The target is the transcriptional antiterminator Rof from Xanthomonadales.

Target sequence: MPAMPDTPVPYVPINCEFHDVLEATATRRATVVIRFLDDAGLPQQRDTRIVTLSARDGIEYAELATGERVRLDRLLDVDGTALADFATPE

Starting nanobody (VHH), numbered sequentially along the chain: EVQLVESGGGLVQPGRSLTLSCAASGFTGIIVLIGWYRQAPGKQRELVAAIHGGRLLYADSVKGRFTISRDNAKNSIYLQMNSLRPEDTALYYCAAITSSNLNSAYWGQGTQVTVSS

A model of the two together, with the target as the first chain:
């Protein structure tokens, strides 16, 4: 596995199934509960819509109707779907 | 009773390494996120590293220097801190977010890391 940390390297994409959830949510224009880590990494909750998914310099973001732009790897759950809901502990 | 107990902090010189440990117990819900936060004097508490959905999250300031890992058999997580700098000086907290309370984290009491020459 390549070392990534101290160079301007591409963002490692999130799980494809979770990405599909984000795309579906944005396409439906649904107002949903979204939980994410803010810039300080603290949990936040919004009842809002994903306006679009965007990419800049190889990093993917969800752009919320609140005006916030959240890296996809900082999302906790969307509309009751959390990444942890997919896996039982092994 | 939920418990997060940190250890491994101390005083070290710049460029040196430390390993922090956090023993977790008593959780009744699914852990959505577990990891390390830090708070320096006069600063906002910030995420350092976490395990979320099988992925590792790092603050940009620590990428390449810090590594988070988990030992499920010991119900513990670790933070390997290499190439320590004075700006890494902070109180380091173990934290967890569970499915039963997604709006706040459980916090340990913290372990002090001081990087000074």
């Amino acid at each position: 596995m390549p070392a990534m940390p101290d160079t301007p390297v591409p963002y490692v994409p999130i799980n494809c199934e979770f990405h599909d959830v984000l795309e579906a949510t944005a396409t439906r224009r649904a107002t949903v509960v979204i939980r994410f880590l803010d810039d300080a990494g603290l949990p936040q909750q919004r009842d809002t819509r994903i306006v679009t998914l965007s990419a800049r310099d190889g990093i993917e973001y969800a752009e919320l109707a609140t005006g916030e732009r959240v890296r996809l790897d900082r999302l906790l759950d969307v509309d009751g779907t959390a990444l942890a809901d997919f896996a039982t502990p092994e | 009773e939920v418990q997060l107990v940190e250890s491994g902090g101390g005083l070290v010189q710049p460029g040196r390494s430390l390993t922090l440990s956090c023993a977790a117990s008593g959780f009744t819900g699914i852990i959505v996120l577990i990891g390390w936060y830090r708070q320096a004097p006069g600063k906002q508490r910030e995420l350092v590293a976490a395990i979320h959905g099988g992925r590792l999250l790092y603050a940009d300031s620590v990428k390449g220097r810090f590594t988070i890992s988990r030992d499920n058999a010991k119900n513990s997580i670790y933070l390997q801190m290499n190439s320590l700098r004075p700006e890494d000086t902070a109180l380091y907290y173990c934290a967890a977010i569970t499915s039963s309370n997604l709006n706040s984290a459980y916090w340990g009491q913290g372990t002090q890391v001081t990087v000074s020459s």

All structures and effects described here come from computational prediction, not from measurement.

## Mutant 1: L57G, N103F

Predicted binding deteriorates sharply after L57G in CDR2 and N103F in CDR3. In the starting design, which serves as the parent sequence, binder L57 rests against target D73, while N103 only grazes target R35, P43 and Q45. The mutant cannot be placed reliably on the target. Glycine removes the side chain that meets D73, a plausible cost, but neither swap is isolated.

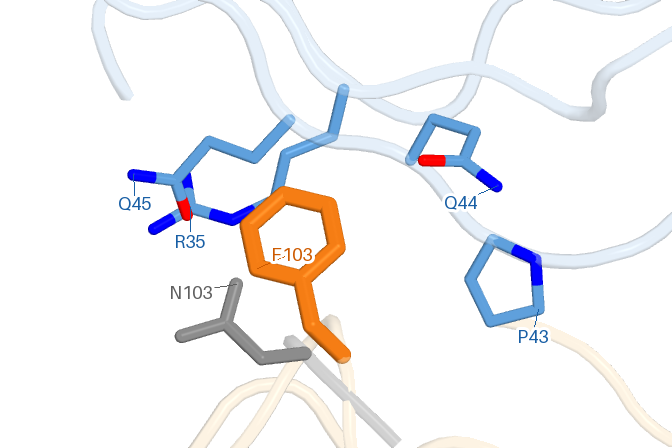
N103F is overlaid on the parent pose near target R35, P43 and Q45, with the old side chain gray, the new one orange and target residues blue. Dashes in these pictures mark polar contacts in a single prediction; the description keeps to bonds found in a majority of the models.

## Mutant 2: L33Y, L57K, N103D

The combination of L33Y, L57K and N103D is predicted to be strongly destabilizing for binding. Binder L33, in CDR1, normally makes a hydrophobic contact with target L37. Tyrosine adds bulk there, and the other swaps bring charges to the interface. No dependable binding mode emerges, so the cause is unresolved.

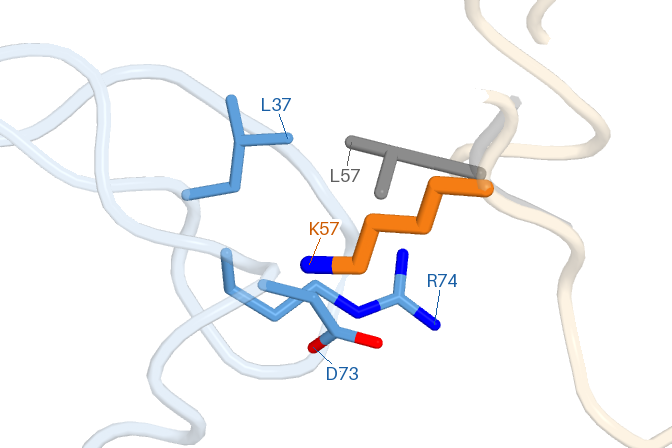
L57K is overlaid on the parent pose with target L37, D73 and R74.

## Mutant 3: L33R

L33R alone is expected to make a far looser binder than the parent sequence. The mutant's placement is uncertain, but the result suggests that the nonpolar contact with target L37 cannot accommodate a long, charged side chain.

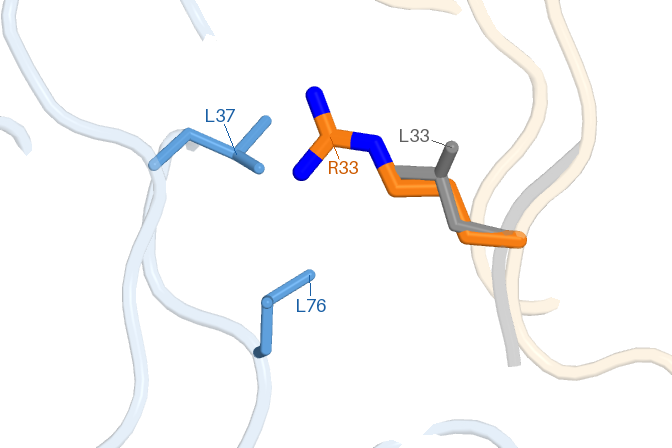
L33R is overlaid on the parent pose beside target L37 and L76.

## Mutant 4: I97L, N103Y, S104D

Against Rof, the CDR3 swaps I97L, N103Y and S104D make for an essentially unchanged binder in the prediction. Binder residue 97 trades target P43 for L76, Y103 settles against target R35, and D104 gives up serine's faint contact with target P43. These exchanges may balance out, and the swaps are not kept.

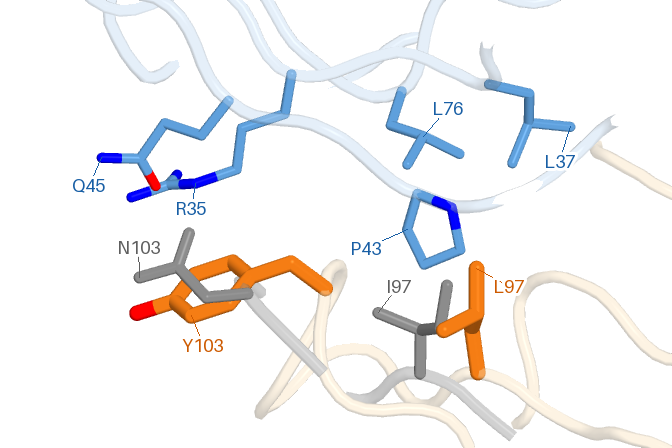
N103Y and I97L are shown with target R35, P43 and L76.

## Mutant 5: L33M, H52F, N103Q

Relative to the parent sequence, L33M, H52F and N103Q make the modelled interaction weaker. Binder H52, in CDR2, hydrogen-bonds to the backbone of target L75 and lies against L76 and L83. Phenylalanine keeps a ring but cannot form that bond. This is only one possible cause, since the swaps come together and the mutant's pose is unreliable.

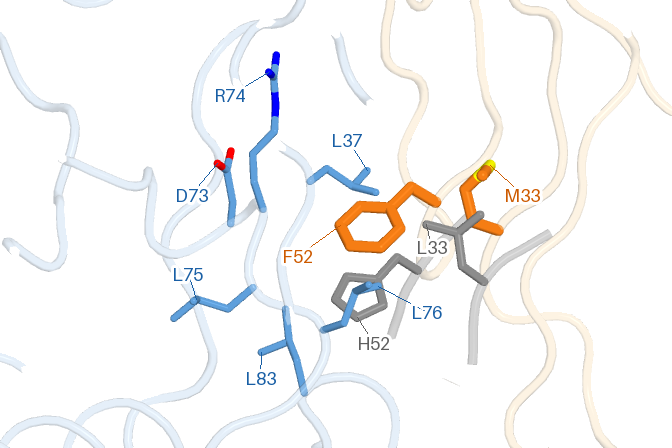
H52F and L33M are shown with target L37, L75, L76 and L83.

## Mutant 6: A105L

Predicted binding improves after A105L in CDR3. The alanine has no lasting contact with the target, whereas leucine reaches target P43, and binder I97 gains a contact with target L76. The longer aliphatic side chain probably helps by covering the nonpolar proline ring. This mutant becomes the parent sequence.

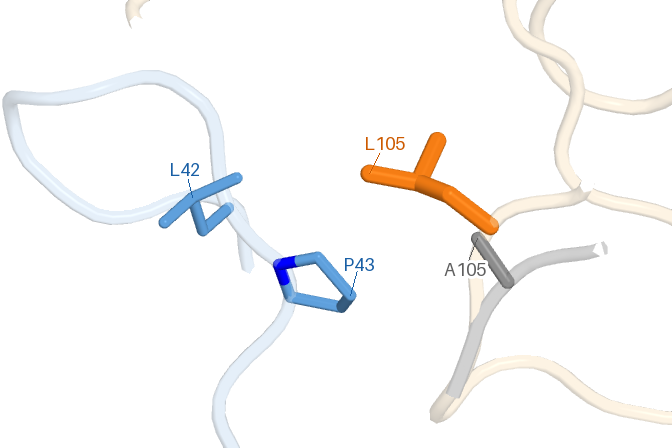
A105L is shown beside target L42 and P43.

## Mutant 7: G53A, R55I

The CDR2 pair G53A and R55I is computed to be stabilizing for binding. Binder R55 lies along target V12 and I14 and hydrogen-bonds to the P13 backbone. Isoleucine forfeits that bond and sits against I14 and D73, where a compact hydrophobic group may fit better.

The added methyl of binder A53 meets target L83 and A84, which glycine only skims. Binder L102 also gains target L76, while binder H52 loses L83. This comparison cannot separate the swaps, and both pass into the parent sequence.

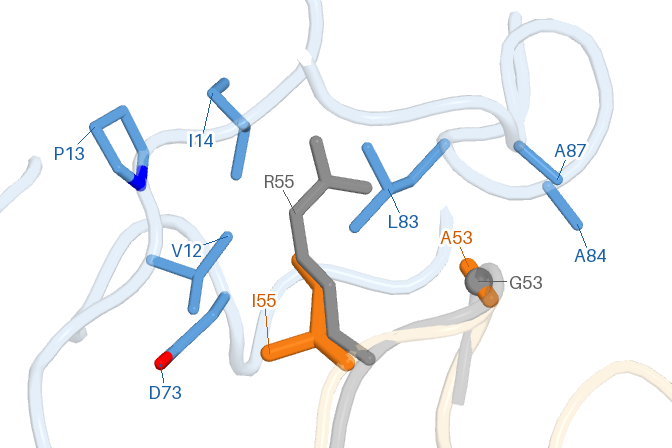
R55I and G53A are shown with target V12, P13, I14, D73, L83 and A84.

## Mutant 8: I55P, Y58R, I97T

I55P, Y58R and I97T are expected to loosen binding greatly. In the parent sequence, binder I55 contacts target I14 and D73, Y58 in CDR2 contacts target V9, and I97 contacts target L76. Proline restricts the loop backbone, and the other swaps put more polar groups opposite hydrophobic residues. Any of these could contribute, but the modelled complex is too uncertain to tell.

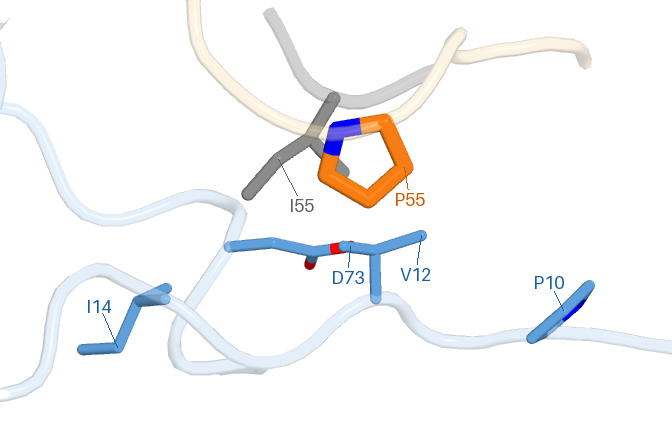
I55P is shown with target P10, V12, I14 and D73.

## Mutant 9: H52F

Against Rof, H52F on its own makes for a much worse predicted binder. The histidine hydrogen-bonds to the backbone of target D73 and L75. Phenylalanine touches a broader surface, spanning target L37, D73, R74, L76 and L83, but forms no hydrogen bonds. Nearby, binder A53 parts from target A84 and binder L57 from target D73. Extra nonpolar contact apparently cannot replace the polar anchoring that histidine's ring nitrogens provide.

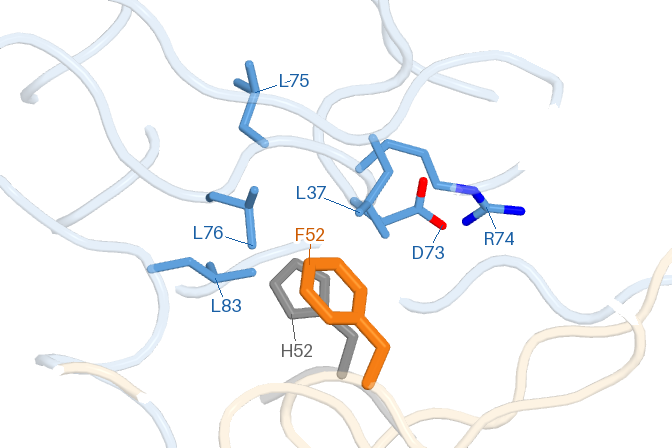
H52F is shown among target L37, D73, R74, L75, L76 and L83.

## Mutant 10: H52L, G54Y

Compared with the parent sequence, H52L and G54Y make the computed interaction weaker. Binder L52 touches target L83 but lacks histidine's backbone hydrogen bonds. Y54, at a CDR2 position previously out of steady contact, bonds to the backbone of target N15 and leans on A87. These additions seem insufficient to offset the losses, which include the contacts of binder I97 and L102 with target L76.

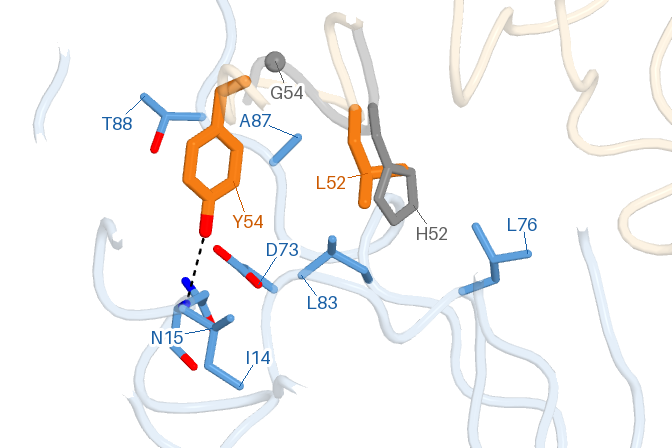
H52L and G54Y are shown with target N15, D73, L76, L83 and A87.

## Mutant 11: H52L, N103S, S104D

Modelled binding deteriorates markedly after H52L, N103S and S104D. Binder S103 preserves the hydrogen bonds that asparagine now makes to target R35 and Q45, and residue 104 still only brushes target P43. Binder L52 lies against target R74 and L83 without bonding to the backbone. That loss is the likeliest cause, as every mutant lacking H52 fares worse than its parent.

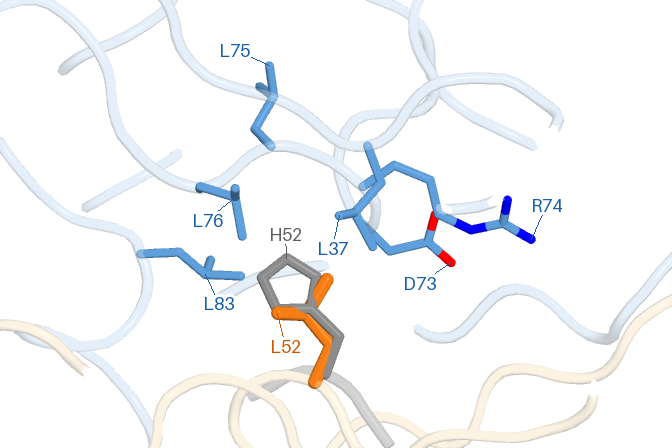
H52L is shown with target D73, R74, L75, L76 and L83.

## Mutant 12: A53G

The reversion A53G is predicted to be about neutral for binding. Without the methyl group, contact with target L83 and A84 becomes faint. Binder H52 regains L83, and binder L102 loses target L76. Alanine thus appears dispensable, which points to R55I as the main source of the gain in mutant 7. The parent sequence retains A53.

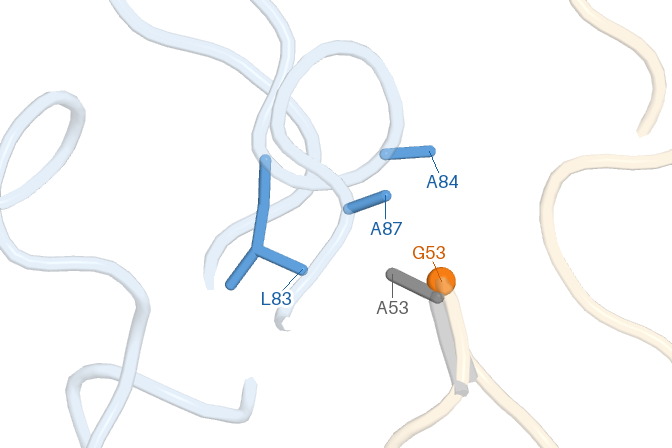
A53G is shown beside target L83, A84 and A87.

## Mutant 13: Y58R, I97L, S104G

Y58R, I97L and S104G are expected to give a looser binder than the parent sequence. Binder L97 maintains the contact with target L76, and G104 stays at the fringe of target P43. Arginine, however, drops the contact that Y58 makes with target V9, and binder N103 loses its hydrogen bond to target Q45. Either loss could account for the decline.

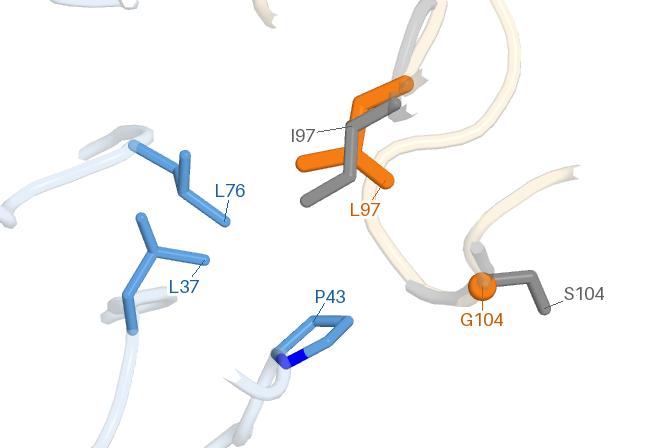
I97L and S104G are shown with target L37, P43 and L76.

## Mutant 14: I55K

Against Rof, I55K makes for a far worse binder in the prediction. Lysine leaves target I14 and D73 for V12, and binder A53 separates from target A84. No salt bridge forms with the acidic D73. The original arginine is also positive, but it reaches I14 and bonds to the P13 backbone, so the penalty probably reflects lost contacts more than charge alone.

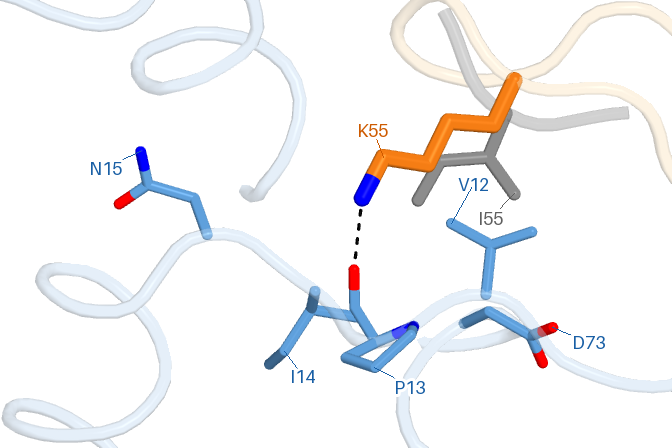
I55K is shown with target V12, P13, I14 and D73.

## Mutant 15: L102H, S104W, L105I

Relative to the parent sequence, the CDR3 swaps L102H, S104W and L105I make the predicted interaction much weaker. Binder L102 nestles among target R35, L76 and D77, whereas histidine finds no stable partner. W104 lies against target R35 and P43, and I105 keeps the P43 contact.

The whole pose shifts, bringing binder Q44 onto target L42 and drawing binder I55 and L57 away from target D73. Both the missing leucine and the bulky tryptophan are plausible causes.

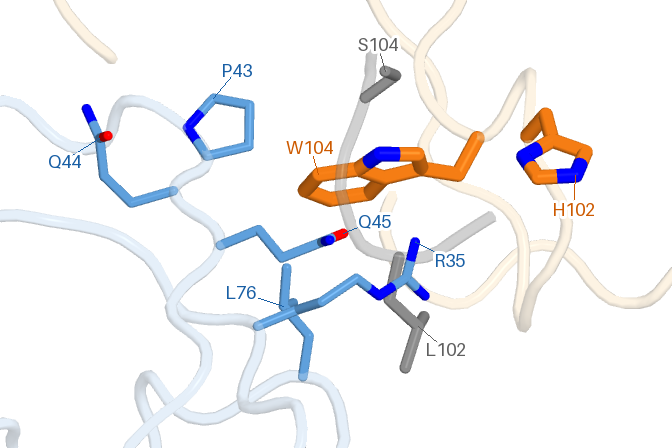
S104W and L102H are shown with target R35, P43 and L76, with the parent binder overlaid on the new pose.

## Mutant 16: Y58M, I97V, S104M

Computed binding deteriorates steeply after Y58M, I97V and S104M. None of the new side chains holds a contact with the target. Binder residue 58 loses target V9, although binder L56 picks it up, and residue 97 loses target L76. Both isoleucine and leucine can reach L76, so valine may simply be too short, though its share of the effect is unknown.

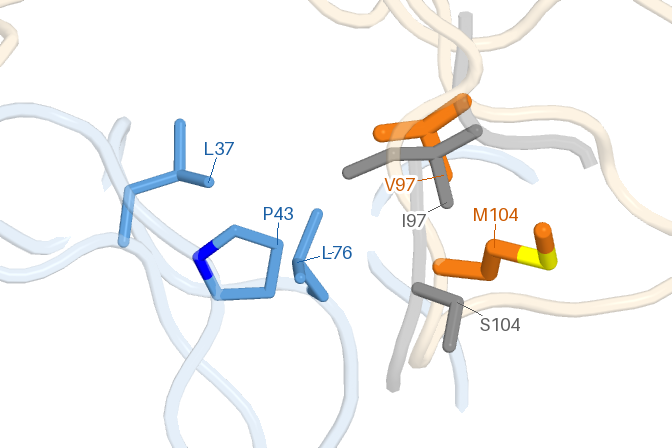
I97V and S104M are shown with target L37, P43 and L76.

## Mutant 17: L102R

The single swap L102R is predicted to be strongly destabilizing for binding. Arginine leaves the site formed by target R35, L76 and D77 and makes a salt bridge with target D85. Binder N103 also loses its hydrogen bond to target Q45. The ion pair appears to be a poor substitute for leucine's close fit, which histidine likewise fails to reproduce.

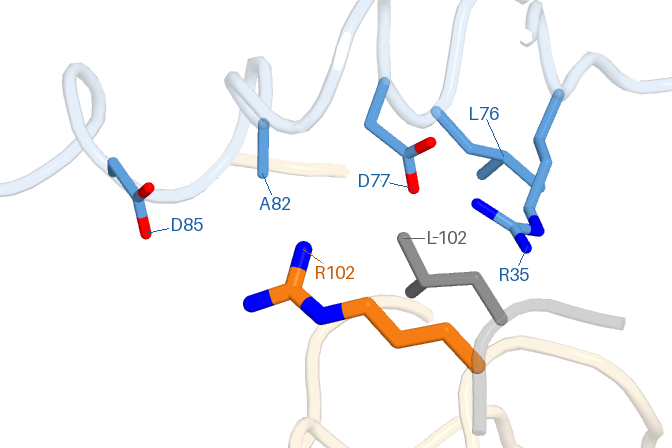
L102R is shown with target R35, L76, D77 and D85.

## Mutant 18: I30P, A53G, S104Y

I30P, A53G and S104Y are expected to make a tighter binder than the parent sequence, and all are kept. Binder residue 30, in CDR1, has no persistent target contact before or after, and Y104, like serine, only grazes target P43. G53 eases away from target L83 and A84 while binder H52 regains L83, as in mutant 12. Because A53G alone is about neutral, the gain presumably involves I30P, S104Y or the combination. The contacts do not explain it.

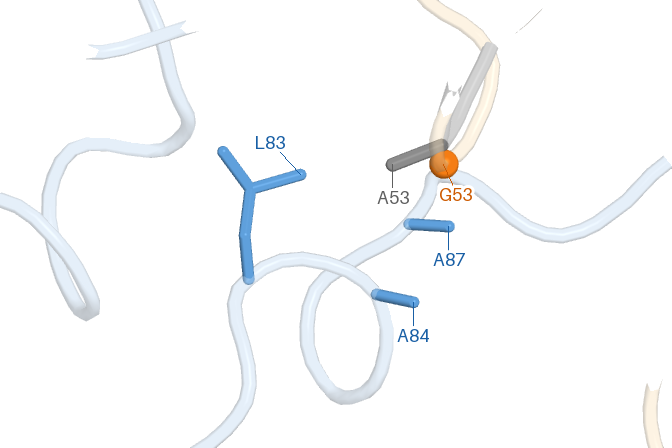
A53G is shown with target L83, A84 and A87.

## Final design and target preferences

Mutant 18 is the best design overall, with a confidently modelled interface and far better predicted binding than the start. Its net swaps are I30P, R55I, S104Y and A105L.

Final sequence: EVQLVESGGGLVQPGRSLTLSCAASGFTGPIVLIGWYRQAPGKQRELVAAIHGGILLYADSVKGRFTISRDNAKNSIYLQMNSLRPEDTALYYCAAITSSNLNYLYWGQGTQVTVSS

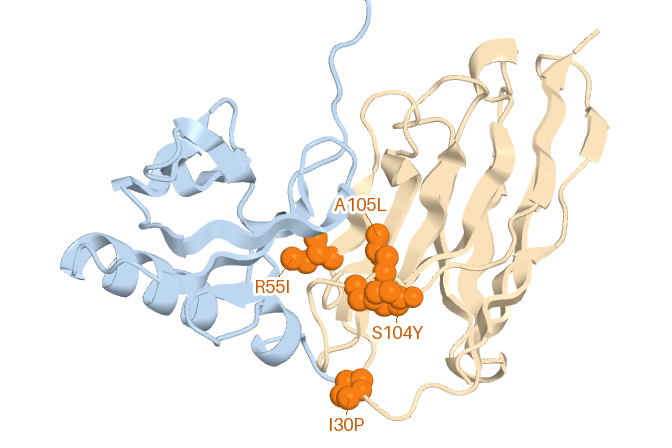
The whole final complex is shown with the target pale blue, the binder pale orange and the side chains that differ from the start as orange spheres.

In CDR2, the predictions favor histidine at binder position 52, where it bonds to the backbone of target D73 and L75 while fitting against R74, L76 and L83. They favor isoleucine at 55, against target I14 and D73, and accept glycine or alanine at 53. Retaining L57 and Y58 also looks preferable, although that evidence comes only from combined swaps.

In the other loops, the preference is for sizeable aliphatic side chains: binder L33 on target L37, I97 or perhaps leucine on target L76, L102 among target R35, L76 and D77, and L105 on target P43. Binder N103 adds a hydrogen bond to target Q45 but appears replaceable, and P30 and Y104 have no clear contact role.

The framework completes the modelled interface, though no mutant tests it. Binder Y37, L47 and W107 engage target A40 to L42, and binder R70 and N72 make polar contacts with target E90.

The predictions disfavor purely hydrophobic replacements for H52, arginine at 33 or 102, and lysine at 55. Overall, they favor extending nonpolar contact around an intact histidine anchor over trading an existing close fit for a larger ring or a new salt bridge.